The starting design was a nanobody (VHH) of 117 residues, modelled against the β-strands and adjoining loops of a galectin from Boreoeutheria. All structures and binding effects described here were predicted by computation, and none was measured.

Target sequence: MAGSFNVPHRTSLPEGIRVGTVLRIRGLVPDKAGRFYVNLLCSEEPGSDAALHFNPRLDESTVVFNSLERGTWGAEERGSGIPFQRGQPFDVLLIATEDGFKAVIADSEYHHFRYRIPPGRVRALEVGGDLQLELVKIF

Starting nanobody: EVQLVESGGGLVQPGRSLTLSCAASGFDIDDYKMGWYRQAPGKQRELVAAILEGYTLYADSVKGRFTISRDNAKNSIYLQMNSLRPEDTALYYCAARQYSISDKDYWGQGTQVTVSS

In silico complex, binder last:
């Protein structure tokens, strides 16, 4: 459903993520935004592992991709440039391919994050941080 | 009533081409993720290609040989299959998924593609 959401926002994914699943997130980057995130969480409990931490960092002019396993972050992967601007809307697709999540931002492929945790283990989508969230769709 | 009707399957020799068609009725394909899946005897159904708006996704085994496309005016999707191989032999299904819950897919009845000498 389109519309304003309270952040952090969660959507349950009880059957996980399959090859071909598309997650669409749209919103607005506030004028003083530092960072926001999309987490693909392996449970709905506090302290959950994250199969993907997708983290646009306006304050560092990059997007950081990582995983979280038992409270420990994996190796960071960083994309080239920052396809977000303060005060501007954004449109993100996170696409489950056969070997990883492909991030498409503003209709352009930005980064491919190879799986570290099987996508079938994902149980929730969480969006939070410095954003005005307008749309979350799962295809 | 939602319907997906596949056509264009058949028996072809290796190296040849086929085009599959899927006509949708009861909904507009504009807002759906549309896809082609296939199932060979004794195997699990697998994604072949998907299209959502302008974005396409292909199975690794068909990249460079198959092309998914859609025609919103005809409310249809297509699969152009080039350089066919015996391992492409399968029942090919058209599928549609609208935003909401991950379990609700609409499926056609399938069209058989057989690649053999």
């Amino acid at each position: 459903m389109a519309g304003s959401f309270n952040v952090p926002h969660r959507t349950s994914l009880p059957e996980g993520i399959r090859v071909g699943t598309v997650l669409r997130i749209r919103g607005l980057v506030p004028d003083k935004a530092g960072r926001f995130y999309v987490n693909l969480l392996c449970s709905e409990e506090p302290g959950s592992d994250a199969a993907l931490h997708f983290n646009p960092r306006l304050d560092e002019s990059t997007v950081v991709f990582n995983s979280l396993e038992r409270g420990t972050w994996g190796a960071e992967e960083r994309g080239s440039g920052i396809p977000f601007q303060r005060g501007q809307p954004f449109d993100v697709l996170l696409i489950a391919t056969e070997d990883g999540f492909k991030a498409v931002i503003a209709d352009s492929e930005y980064h491919h994050f190879r799986y570290r945790i099987p996508p079938g283990r994902v149980r929730a989508l969480e969006v939070g941080g410095d954003l005005q969230l307008e749309l979350v769709k799962i295809f | 009533e939602v319907q997906l009707v596949e056509s264009g399957g058949g028996l072809v020799q290796p190296g040849r081409s086929l085009t599959l068609s899927c006509a949708a009725s009861g909904f507009d394909i504009d807002d759906y993720k549309m896809g082609w899946y296939r199932q060979a005897p004794g195997k699990q159904r697998e994604l072949v290609a998907a299209i959502l708006e302008g974005y396409t996704l292909y199975a690794d085994s068909v990249k460079g040989r198959f092309t998914i496309s859609r025609d919103n005016a005809k409310n249809s999707i297509y699969l152009q299959m080039n350089s066919l191989r015996p391992e492409d032999t399968a029942l090919y299904y058209c599928a549609a998924r609208q935003y909401s819950i991950s379990d609700k897919d609409y499926w056609g009845q399938g069209t058989q593609v057989t690649v053999s000498s």

Numbering is sequential along each chain and follows no antibody scheme. The binder's K33, in CDR1, hydrogen-bonded to the backbone of target G20 and F139, and joined binder L52, R97 and Y99 around F139, the target's last residue. In CDR2, L52, Y55 and L57 covered a largely nonpolar surface formed by target V22, L93, I95, T97 and V104, while binder E53 made a salt bridge with target R24. From the framework, L47 and D60 met target V19 and E98, respectively.

The first round changed A to S at position 59 and Y to D at position 99, and was predicted to improve binding. Position 59 only grazed target E98, before and after. In CDR3, Y99 had lain along target K137, I138 and F139 and bonded to the backbone of V136. The aspartate kept only K137, whose charge it complements, but binder S100 now rested on target I138 and formed a backbone-to-backbone hydrogen bond with it. That pairing may explain the gain, though neither change was tested alone. This design became the parent sequence, the best so far and the basis for further changes.

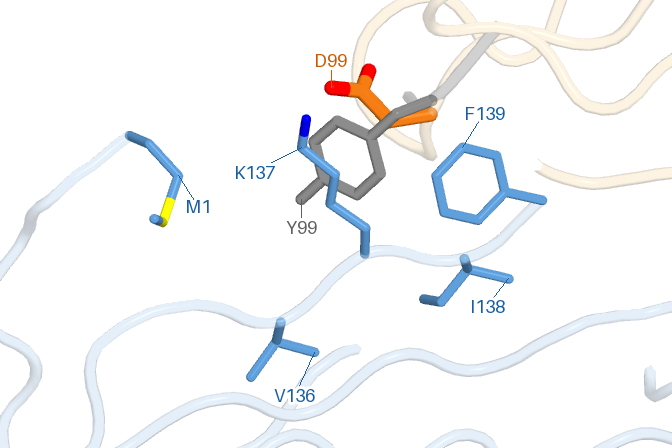
Y to D at position 99 is shown near target V136 to F139, with the old side chain gray, the new one orange and target residues blue. Here and below, any dashes link polar atoms that lie close in one sampled model; the text counts only contacts that most of the models share.

Changing L to S at position 57 and D to E at position 99 was computed to be strongly unfavorable. L57 had covered target G20, I95 and T97, and binder D99 had touched target K137. The variant could not be placed reliably, so lost nonpolar contact at position 57 is only a plausible cause.

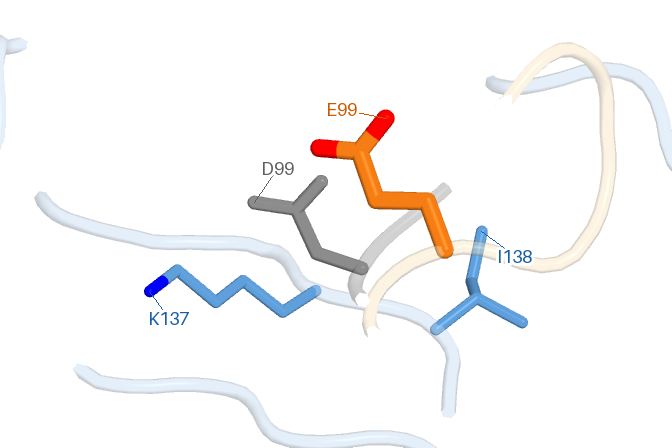
D to E at position 99 is shown with target K137 and I138.

With D to S at position 30 and D to H at position 99, predicted affinity was essentially unchanged. Neither residue at position 30 made lasting contact. The histidine reached target F139 as well as K137, while binder S100 stopped resting on target I138, perhaps an even trade. A negative charge at position 99 thus seemed dispensable, but the parent sequence was kept.

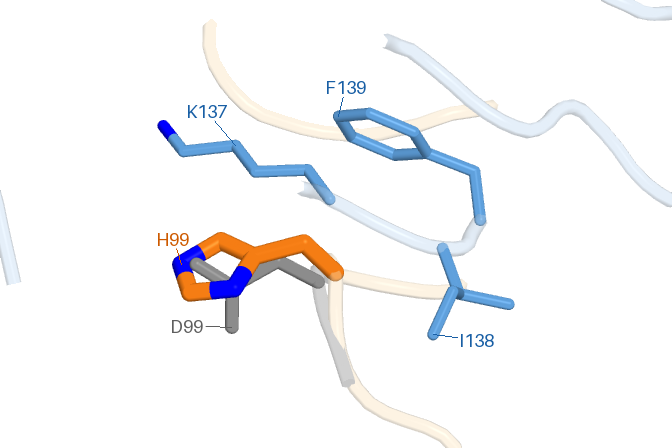
D to H at position 99 appears beside target K137, I138 and F139.

The fourth round combined K to M at position 33 with Y to A at position 55, and was inferior by the score. Methionine lay against target V22 and F139 but, lacking lysine's amino group, lost the hydrogen bonds to the backbone of G20 and F139. Y55 had contacted target L93 and V104 and, in the parent's model, bonded to D107, whereas alanine hardly reached the surface. Binder L47 also left target V19. Either change could have been responsible.

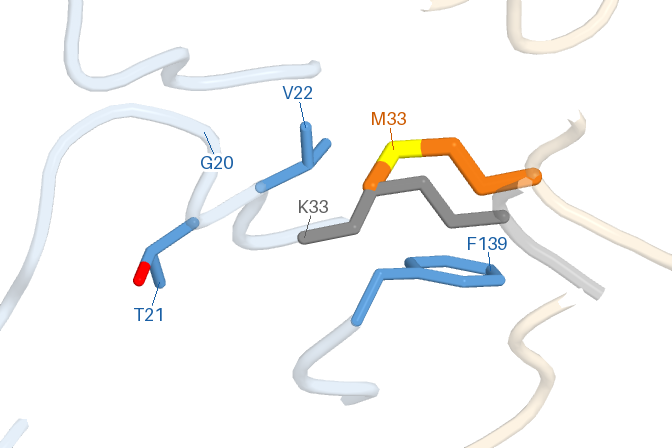
K to M at position 33 is shown among target G20, T21, V22 and F139.

Next came E to D at position 53, S to V at position 102 and D to Y at position 103, which together were predicted to strengthen binding. The shorter acid at position 53 preserved the salt bridge with target R24. Binder S102 and D103 had made no stable contact, but V102 now leaned on target E15. Y103 spread across target E15, G16 and R18, hydrogen-bonding to that loop and to target T21. Binder D99 also gained contact with target F139 and a bond to the backbone of I138. Tyrosine offers both a broad ring and a hydroxyl, which probably suited this polar loop. All three changes entered the parent sequence.

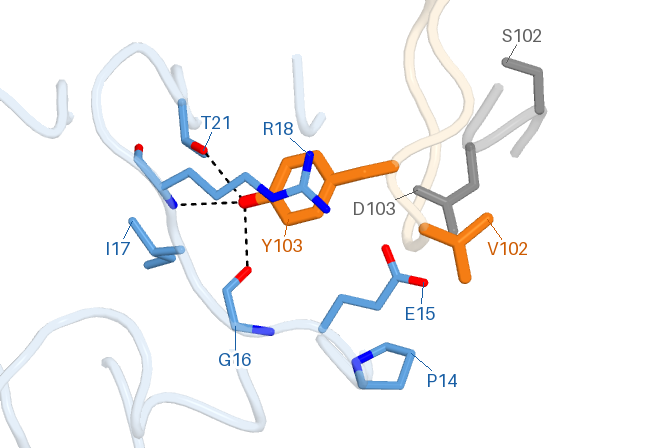
D to Y at position 103 and S to V at position 102 are shown with target P14 to R18 and T21, the old binder overlaid on the new pose.

The sixth round changed D to Y at position 99, V to S at position 102 and Y to D at position 103, and predicted affinity was much lower. The restored Y99 still touched target K137 and F139, but positions 102 and 103 let go of the target, and binder S100 lost its backbone bond to target I138. These reversions suggested that the earlier gains had come largely from CDR3.

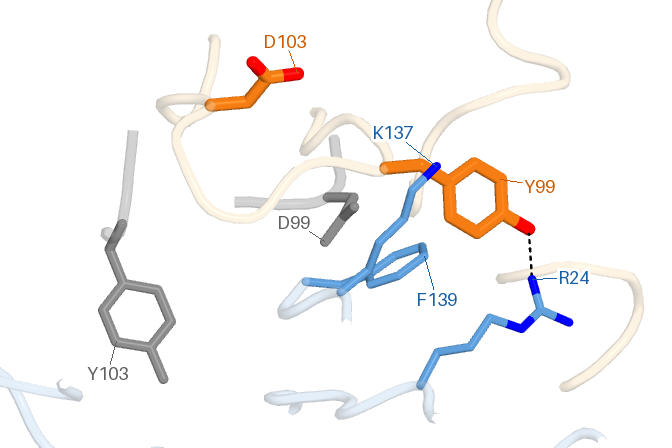
D to Y at position 99 and Y to D at position 103 are shown with target R24, K137 and F139, the old binder overlaid on the new pose.

A single change, Y to T at position 55, was computed to be favorable. The tyrosine had spanned target L93, I95 and V104, while threonine touched only L93, so the contacts do not explain the gain. The ring was evidently unnecessary, which casts some suspicion on the loss of binder K33 in the fourth round, although alanine may simply have been too small. T55 was carried forward in the parent sequence.

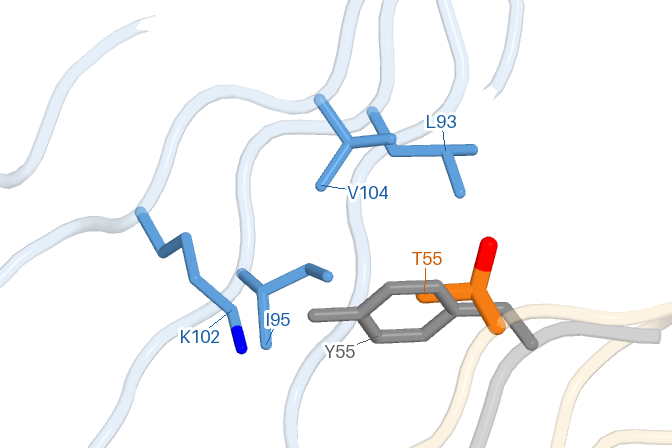
Y to T at position 55 appears with target L93, I95, K102 and V104.

R to K at position 97 was predicted to weaken binding. Arginine had rested against target F139, which lysine only brushed. Binder I101 moved from target P14 to T11 and I138, while binder D99 lost its bond to I138 and binder V102 left target E15. Since the charge was conserved, arginine's length and flat guanidinium group probably mattered, both for covering the phenyl ring and for positioning CDR3.

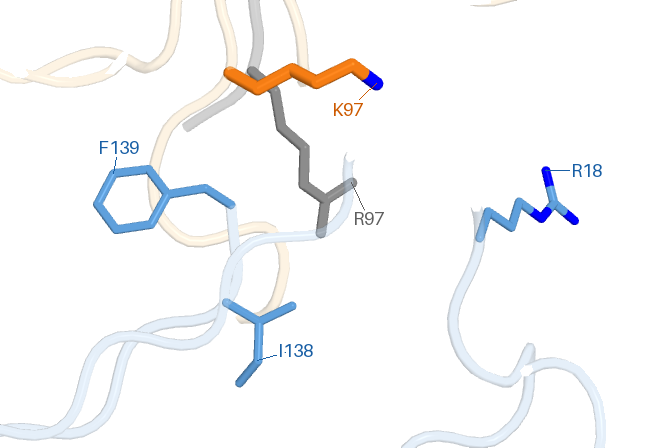
R to K at position 97 is shown near target R18, I138 and F139.

The ninth round, L to D at position 57, was far inferior by the score. Leucine had sat on target G20, I95 and T97, and with aspartate no dependable binding mode emerged. Burying a charge there would probably be costly. Together with the serine in the second round, this pointed to a need for a hydrophobic side chain.

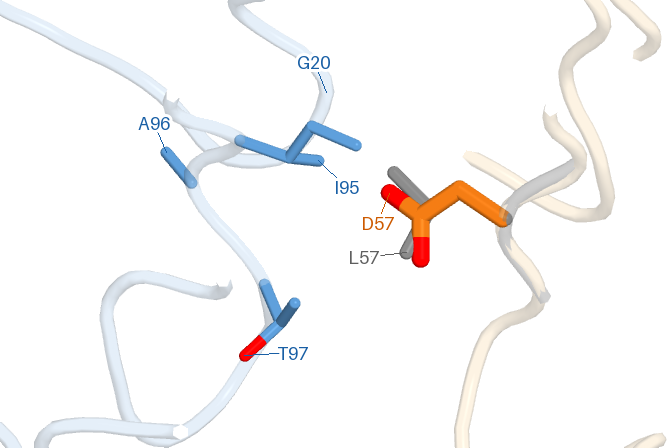
L to D at position 57 is shown with target G20, I95, A96 and T97, the variant overlaid on the earlier design's pose.

S to I at position 100 with Y to Q at position 103 was predicted to impair binding severely. Isoleucine kept the backbone bond to target I138 and added packing against it. Glutamine, however, retained none of the tyrosine's contacts with target E15, G16, R18 and T21, and binder I101 and V102 came away from target P14 and E15. Release of that loop probably outweighed any local gain.

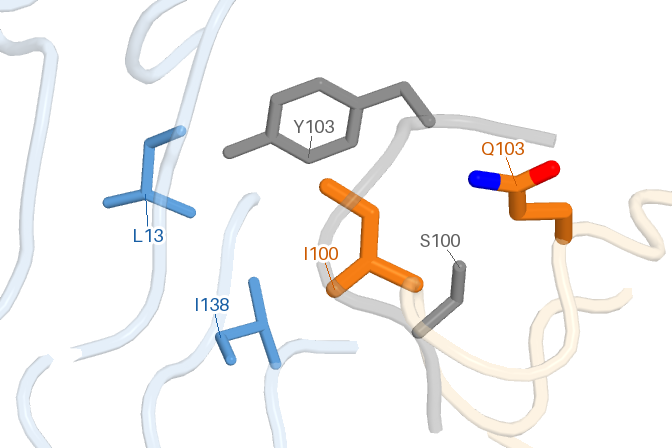
Y to Q at position 103 and S to I at position 100 are shown with target L13 and I138, the old binder overlaid on the new pose.

For Y to V at position 103 alone, predicted affinity was lower. Valine found no lasting contact with the loop that tyrosine had held. Binder I101 and V102 again lost their partners, and binder D99 lost its bond to target I138. A small hydrophobic side chain apparently could not stand in for the ring and hydroxyl.

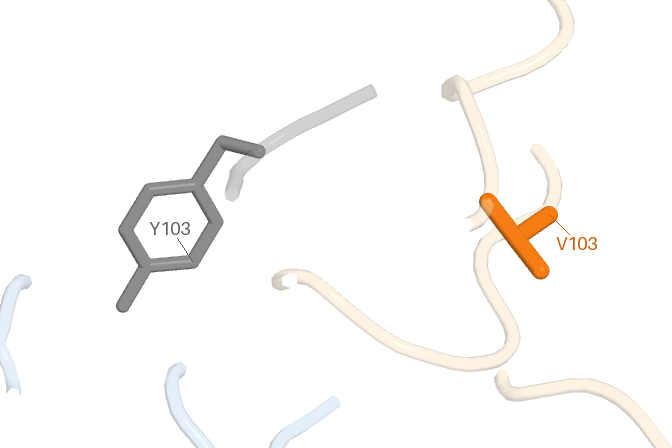
Y to V at position 103 is shown with the old binder overlaid on the new pose and no target residue near enough to draw.

Y to E at position 103 was computed to be unfavorable. Glutamate might in principle have paired with target R18, but it settled on no target residue, and the neighboring contacts with target P14 and E15 disappeared. Aspartate, glutamine, valine and glutamate had now all failed to engage here, suggesting that tyrosine anchored this stretch of CDR3.

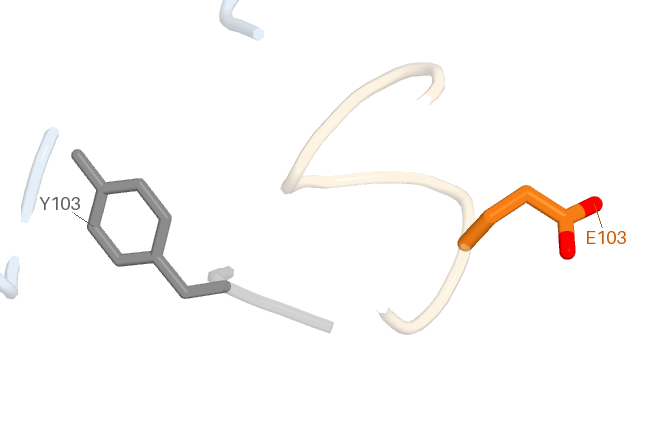
Y to E at position 103 appears with the old binder overlaid on the new pose, the target being too distant to draw.

The thirteenth round changed T to F at position 56, D to I at position 99 and I to M at position 101, and was predicted to weaken binding greatly. In the parent sequence, T56 had skimmed target K102, D99 had engaged target K137 to F139, and I101 had met target P14. The variant had no trustworthy placement, so the loss could not be traced to any one change.

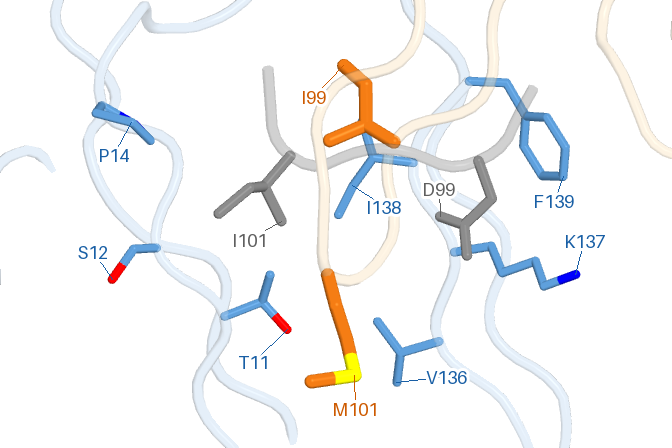
D to I at position 99 and I to M at position 101 are shown with target T11, S12, P14 and V136 to F139.

S to V at position 100 was inferior by the score. Like isoleucine earlier, valine preserved the backbone bond and added packing on target I138. Yet binder I101 left target P14, and target E15 lost both its contact with binder V102 and its bond to the backbone of Y103. A branched side chain here may have shifted the following residues away from the target loop.

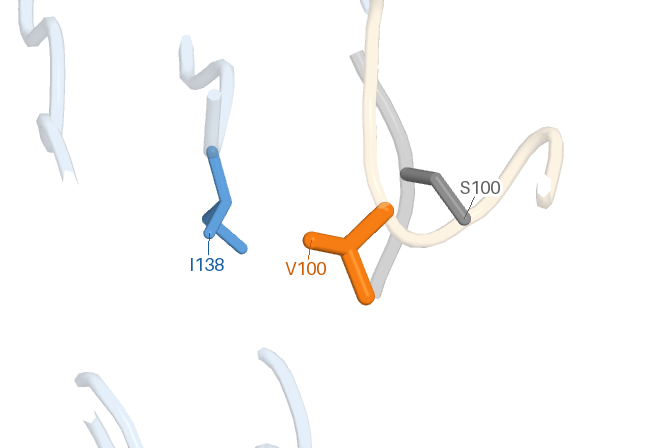
S to V at position 100 is shown beside target I138.

Changing D to T at position 31, K to N at position 33 and D to A at position 53 gave a far lower predicted affinity. D31 had only grazed target F139, but K33 had bonded to the backbone of target G20 and F139, and D53 had paired with target R24. No reliable complex was modelled. Shortening the lysine and removing the acid at position 53 are plausible causes, though their effects were not separated.

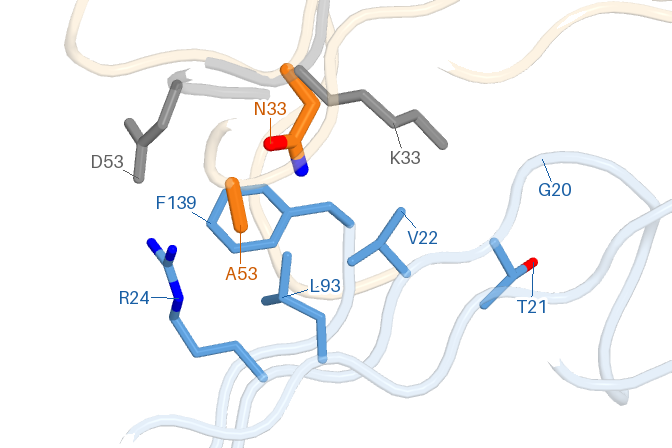
K to N at position 33 and D to A at position 53 are shown with target G20 to V22, R24, L93 and F139, the variant overlaid on the earlier design's pose.

The best design overall was the parent sequence from the seventh round, which was far superior to the start by the score and had a confidently predicted interface. It carried E to D at position 53, Y to T at 55, A to S at 59, Y to D at 99, S to V at 102 and D to Y at 103.

Final nanobody: EVQLVESGGGLVQPGRSLTLSCAASGFDIDDYKMGWYRQAPGKQRELVAAILDGTTLYSDSVKGRFTISRDNAKNSIYLQMNSLRPEDTALYYCAARQDSIVYKDYWGQGTQVTVSS

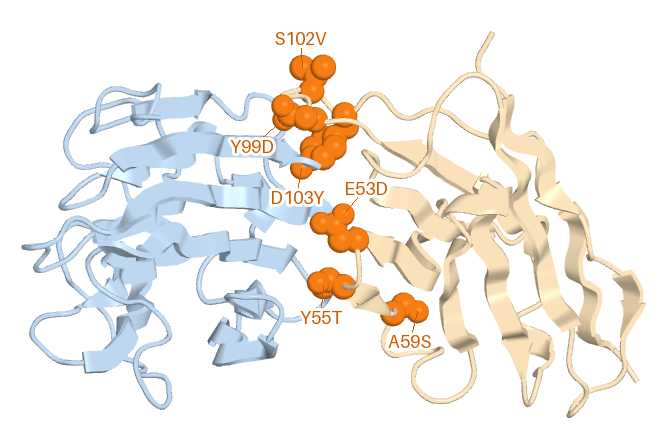
The final complex is shown with the target pale blue, the binder pale orange and the side chains that differ from the start as orange spheres.

Against this target, the predictions favor a binder that surrounds target F139 with lysine at position 33, leucine at 52 and arginine at 97, the lysine also bonding to the target backbone. In CDR2, they favor an acid at 53 facing target R24, threonine over tyrosine at 55, and a hydrophobic leucine at 57 over target I95. In CDR3, they favor aspartate at 99, with histidine apparently tolerated, and a small serine at 100 whose backbone pairs with target I138. Binder I101, V102 and especially Y103 then hold the target loop from P14 to R18. They argue against polar or charged residues at 57, lysine at 97, branched hydrophobic residues at 100 and smaller, nonaromatic residues at 103. Replacing binder K33 also looks risky, although it was only tried alongside other changes.